# Shaping a Minibinder Against a DUF3253 Protein

The target is a DUF3253 domain-containing protein from Hyphomicrobiales, and the sequence shown may represent just one domain of it.

Target sequence: MTSAAEIEAQMRQRLLGLDEGRSIDPTELARALAGPDEKVWRRLMGPIRGTAIRLALAGDATILRKGKQADPNDFKGVYRIGRPSEAVE

Starting binder, 64 residues: SKEEYKEFLRKLIDIAYDNEEIEQSFVERLGKEYGEKEFAEKIAERLEIKYQLLISALEKEIEQ

The site on the target combines helical residues, including T27, W41, R42 and M45, with loop residues such as D25, R65, K66 and K76 through Y79, and the strand residue R80. The binder meets this surface with helices 1 and 2.

All structures here are computed, and each binding outcome is a prediction from the modeled interface, not a measurement. Every variant is made from, and compared with, the best design so far, called the current lead.

## 1. Variant E48D/E59R

E48D/E59R is predicted to leave binding about the same. On binder helix 2, the shorter D48 gives up a salt bridge to target R49 and only grazes target G77 and V78. Binder R59 rests against target R80, replacing a salt bridge with a pairing of like charges. The contacts do not explain why these losses cost so little. The starting design remains the current lead.

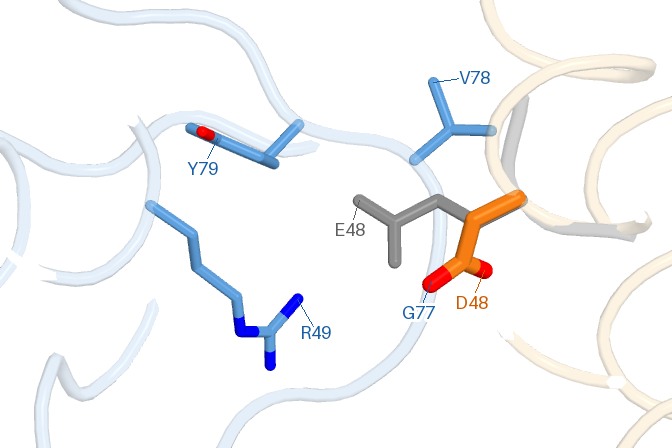
E48D is shown near target R49, G77, V78 and Y79, with the old side chain gray, the new one orange and target residues blue. In every panel, a dashed line is a polar contact in that particular model; some don't hold up in repeat predictions, and the text doesn't count them.

## 2. Variant E21D/R46D

The pair E21D/R46D is predicted to improve binding. On helix 1, binder E21 hardly reaches target K66, whereas D21 forms salt bridges with target R65 and K66. On helix 2, binder R46 places a positive charge beside target R42, and D46 turns that encounter into a salt bridge. Better charge complementarity is the likely benefit, although neither mutation can be credited alone. Both enter the current lead.

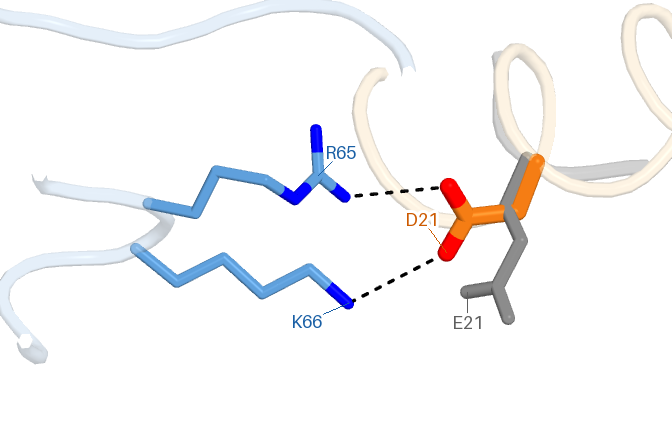
E21D is shown with target R65 and K66.

## 3. Variant E45N

With E45N, predicted binding is essentially unchanged. Binder E45, on helix 2, only brushes target R42, M45 and G46, and the neutral asparagine makes no lasting contact. The position appears peripheral, and the mutation is not kept.

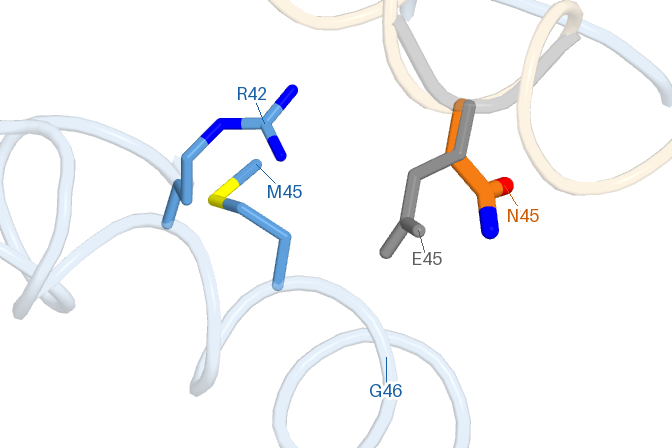
E45N is shown beside target R42, M45 and G46.

## 4. Variant E63D

E63D makes no appreciable difference to predicted binding. Near the end of binder helix 2, either acid has only marginal contact with target R22, so shortening the side chain probably disturbs little. The current lead retains E63.

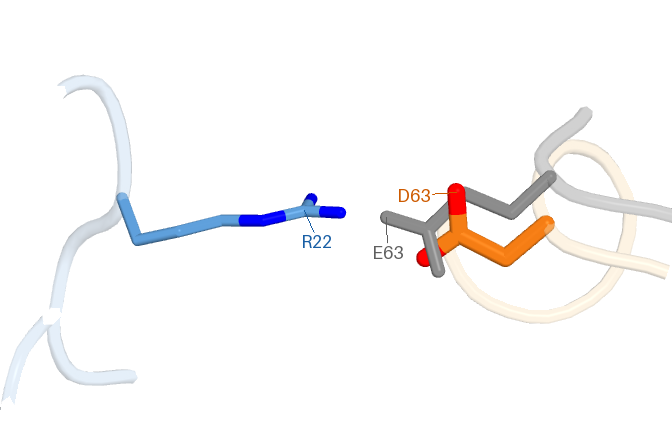
E63D appears alongside target R22.

## 5. Variant I49Q

I49Q is predicted to impair binding. Binder I49, on helix 2, nestles against target W41, R42 and M45. Glutamine hydrogen-bonds to R42 and still touches M45, but it loses W41, while binder L53 parts from target T27. A polar amide seems a poor substitute for a compact hydrocarbon on this patch, and I49 stays.

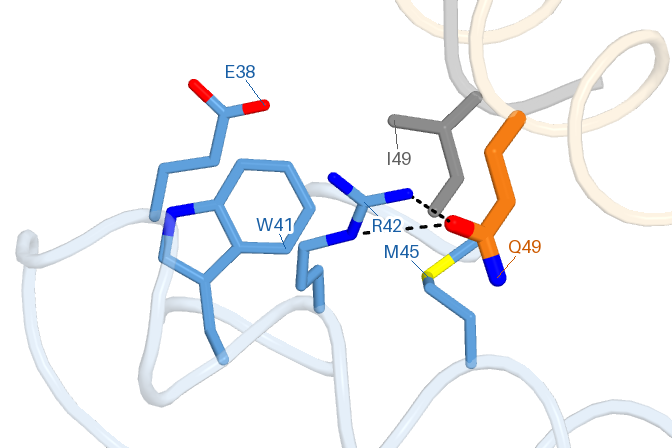
I49Q is shown among target E38, W41, R42 and M45.

## 6. Variant Q52R

Predicted binding holds level with Q52R. On helix 2, binder Q52 lies against target T27 and V78 and hydrogen-bonds to the backbone of target Y79. Arginine preserves the packing and exchanges that hydrogen bond for a salt bridge to target D25, but it also approaches the positive target R80. Gains and losses may cancel, and the mutation is set aside.

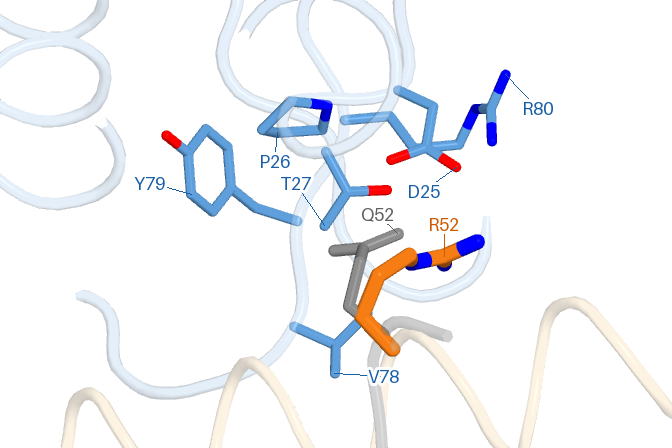
Q52R is shown with target D25, P26, T27, V78, Y79 and R80.

## 7. Variant E20L/D46R

Together, E20L/D46R are predicted to impair binding. Binder E20, on helix 1, forms a salt bridge with target R65, fits against target G77 and V78, and hydrogen-bonds to the V78 backbone. Leucine, lacking a polar side chain, keeps only the G77 contact. Meanwhile, binder R46 restores a like charge beside target R42 in place of a salt bridge. Either change could be responsible, and neither is kept.

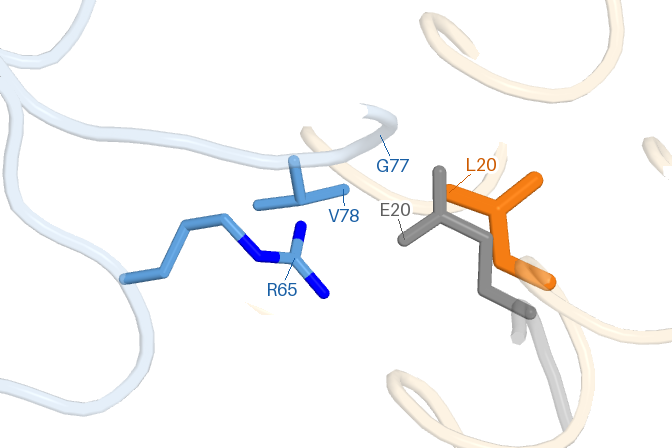
E20L is shown next to target R65, G77 and V78.

## 8. Variant E20H/D21E

E20H/D21E is predicted to impair binding relative to the current lead. Binder H20 retains the hydrogen bond to the target V78 backbone, but loses the packing against that residue and the salt bridge to target R65. Binder E21 pairs with R65 but no longer with target K66. Weaker charge pairing with this basic loop is a plausible cause, though the mutations cannot be separated. The binder keeps E20 and D21.

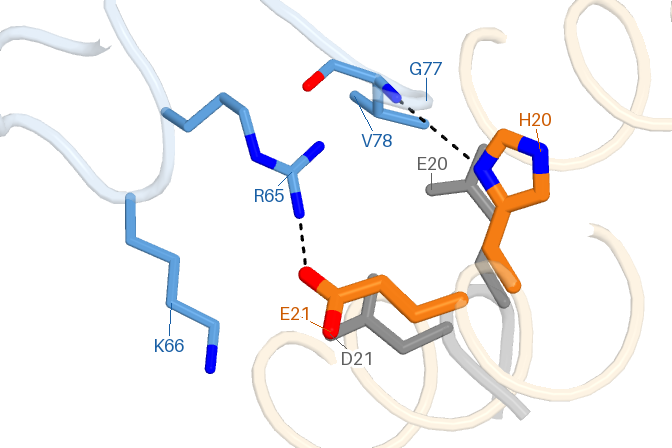
E20H/D21E is shown with target R65, K66, G77 and V78.

## 9. Variant D46E/E48D

Exchanging acids through D46E/E48D is predicted to impair binding. Binder position 46 still forms a salt bridge with target R42, and position 48 still pairs with target R49 and touches target G77. The contacts therefore do not explain the result. Side-chain length may matter even when charge is conserved, and the current lead stands.

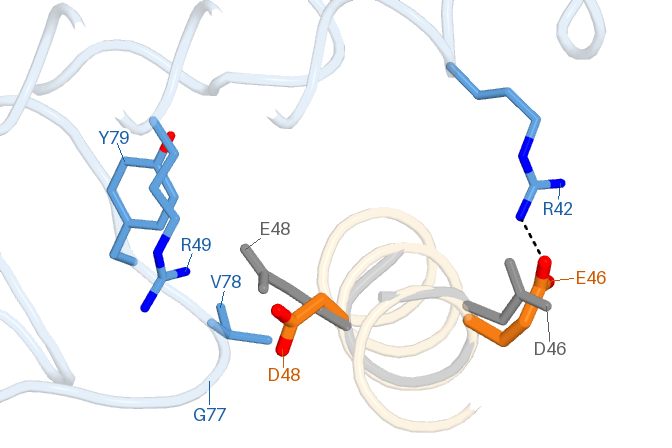
D46E/E48D appears with target R42, R49, G77, V78 and Y79.

## 10. Variant I49K

I49K is predicted to impair binding severely. Binder I49 sits against target W41, R42 and M45, but the lysine variant cannot be placed reliably on the target, so its contacts are unknown. A reasonable inference is that a positive charge is costly on a largely nonpolar patch beside an arginine. The mutation is discarded.

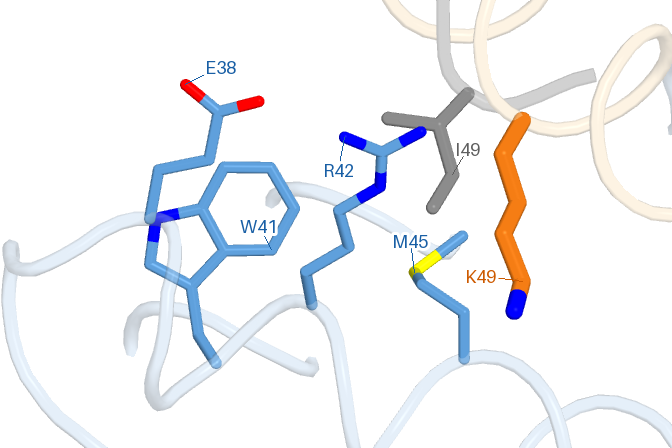
I49K is shown near target E38, W41, R42 and M45.

## 11. Variant E59Y

E59Y is predicted to improve binding greatly. On helix 2, binder E59 forms a salt bridge with target R80, whereas tyrosine lies against that arginine. An aromatic ring offers a broad surface to arginine and costs less to remove from water than a carboxylate, which may explain the gain.

Elsewhere, binder E63 settles against target R22, while binder E20 loses its salt bridge to target R65, and binder E48 and I49 draw away from target G77 and M45, respectively. Y59 joins the current lead.

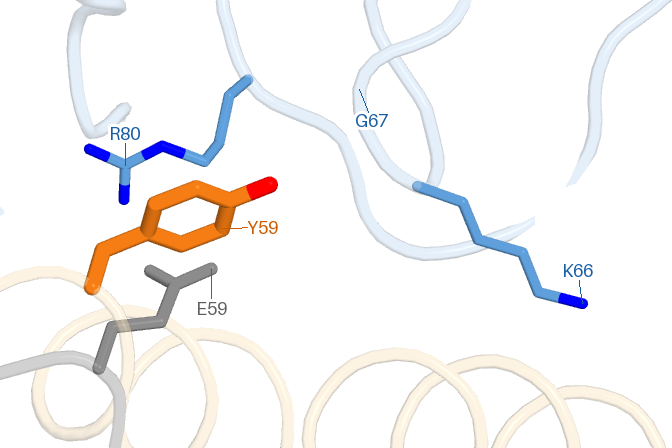
E59Y is shown with target K66, G67 and R80.

## 12. Variant I49W

Introducing I49W is predicted to impair binding. Like isoleucine, tryptophan contacts target W41 and R42, and it adds a hydrogen bond to target E38. However, binder D46 loses its salt bridge to target R42, binder Q52 its hydrogen bond to target Y79, and binder L53 its contact with target T27. The bulky ring probably unsettles helix 2, outweighing salt bridges gained by binder E20 and E63. I49 is retained.

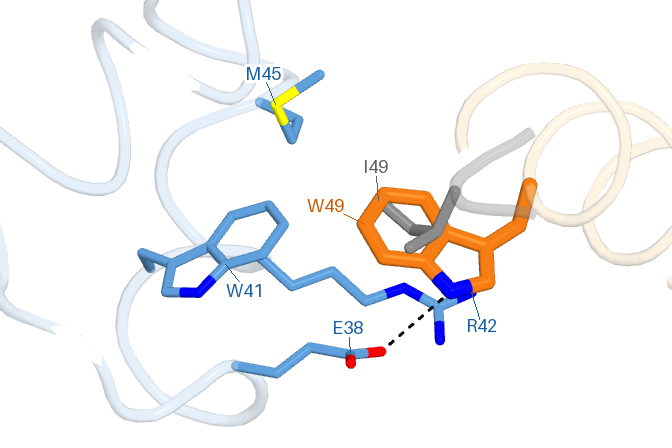
I49W is shown among target E38, W41, R42 and M45.

## 13. Variant Q24R

Q24R is predicted to improve binding. Binder Q24, on helix 1, has no persistent partner, but the longer arginine reaches target K76 and G77. Binder E20 also regains its salt bridge to target R65, and binder Y51 replaces I55 against target V78. These contacts apparently outweigh the new positive charge near target R65. The variant becomes the current lead.

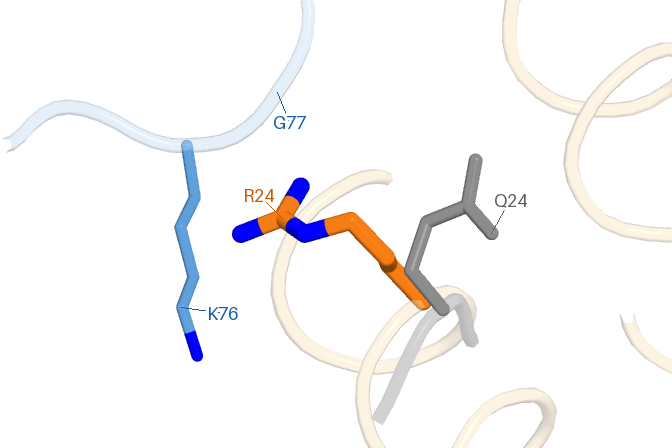
Q24R appears beside target K76 and G77.

## 14. Variant R24E/E28N

The combination R24E/E28N is predicted to impair binding. Binder E24 loses target K76 and scarcely reaches target G77, while N28, also on helix 1, gives up a faint contact with K76. Binder E20 additionally loses its salt bridge, its backbone hydrogen bond and its contact with G77. Helix 1 seems to loosen from the target loops, though neither mutation is tested alone. Both are dropped.

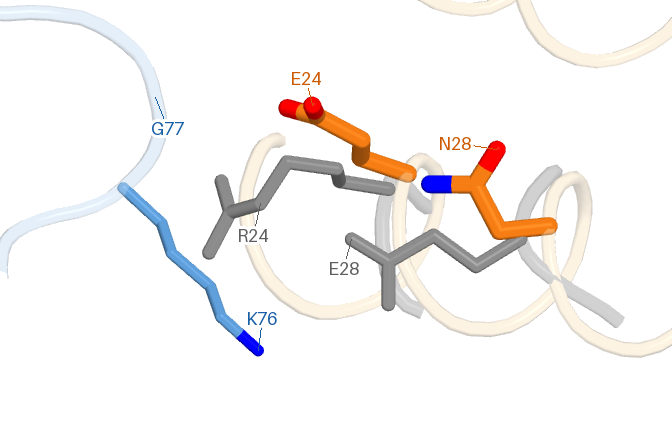
R24E/E28N is shown with target K76 and G77.

## 15. Variant Q52S

Q52S leaves predicted binding much as it is. In the current lead, binder Q52 touches target P26, T27, M45 and V78 and hydrogen-bonds to the target Y79 backbone. Serine keeps only V78. Compensation may come from binder E28 pairing with target K76 and binder E48 meeting target G77 and V78. The mutation is not carried forward.

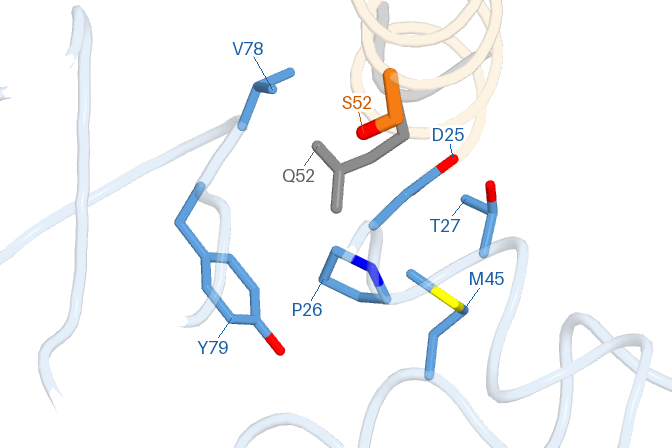
Q52S is shown amid target D25, P26, T27, M45, V78 and Y79.

## 16. Variant E48T

Little change in binding is predicted for E48T. Binder E48 now only skims target M45 and V78, whereas the branched threonine fits against target G77 and V78. Among other shifts, binder Q52 gains a hydrogen bond to target D25, while binder E20 loses its bond to the V78 backbone and binder I49 leaves target W41. The exchange appears even, and E48 stays.

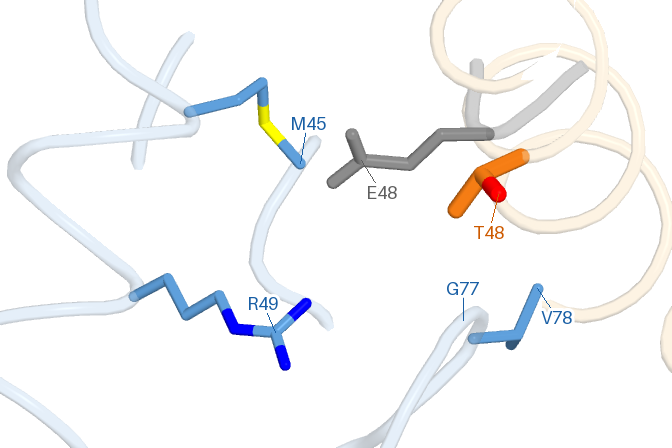
E48T is shown near target M45, R49, G77 and V78.

## 17. Variant S56G

S56G is predicted to be roughly neutral for binding. Glycine removes the hydroxyl through which binder S56, on helix 2, hydrogen-bonds to target D25, leaving only slight contact with target D25 and R80. That bond may be worth little, or a new salt bridge between binder E28 and target K76 may offset it. The current lead is unchanged.

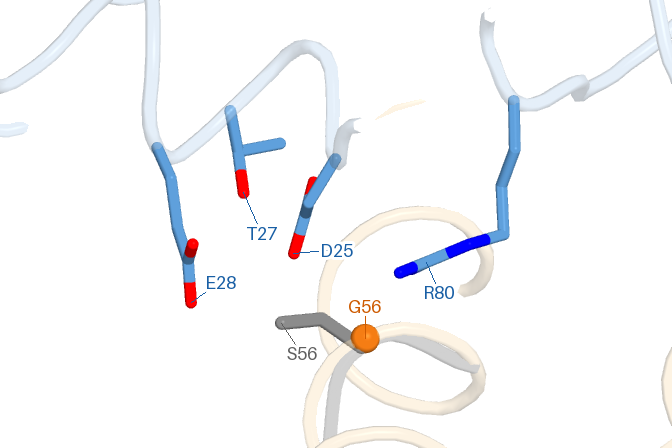
S56G appears with target D25, T27, E28 and R80.

## The resulting design

The best design overall is variant 13, which carries E21D/Q24R/R46D/E59Y. It is predicted to bind far better than the starting design, and its interface is modeled with confidence.

Final sequence: SKEEYKEFLRKLIDIAYDNEDIERSFVERLGKEYGEKEFAEKIAEDLEIKYQLLISALYKEIEQ

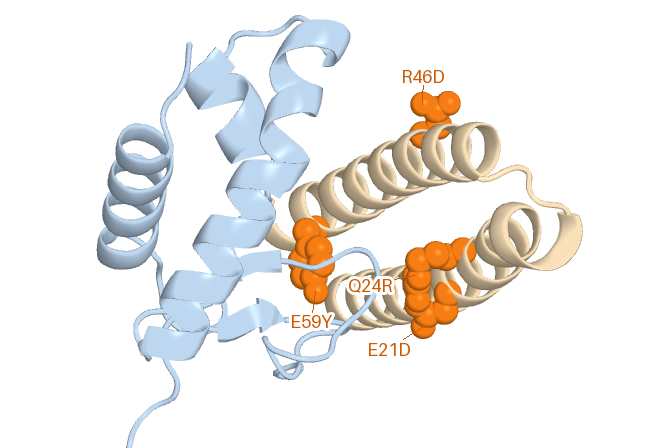
The final complex is shown with the target pale blue, the binder pale orange and side chains that differ from the start as orange spheres.

## What this target wants from a binder

On binder helix 1, the predictions favor acids facing target R65 and K66, with glutamate at 20 and aspartate at 21, although the evidence comes from paired mutations. They also favor arginine at 24, long enough to reach target K76 and G77.

On helix 2, the clearest preferences are a compact hydrophobic isoleucine at 49, against target W41 and R42, and an aromatic tyrosine at 59, against target R80. Aspartate at 46 appears to suit target R42, again judging from paired mutations. Binder Y17, D18, L53 and K60 also line the interface but are untested, while positions 45, 48, 52, 56 and 63 tolerate the single mutations tried.

The predictions argue against polar, positive or oversized side chains at binder position 49 and, less directly, against removing the acid at 20 or placing a positive charge at 46. Although the site is rich in basic residues, they favor added packing over an acid at 59, so charge matching alone is an incomplete guide.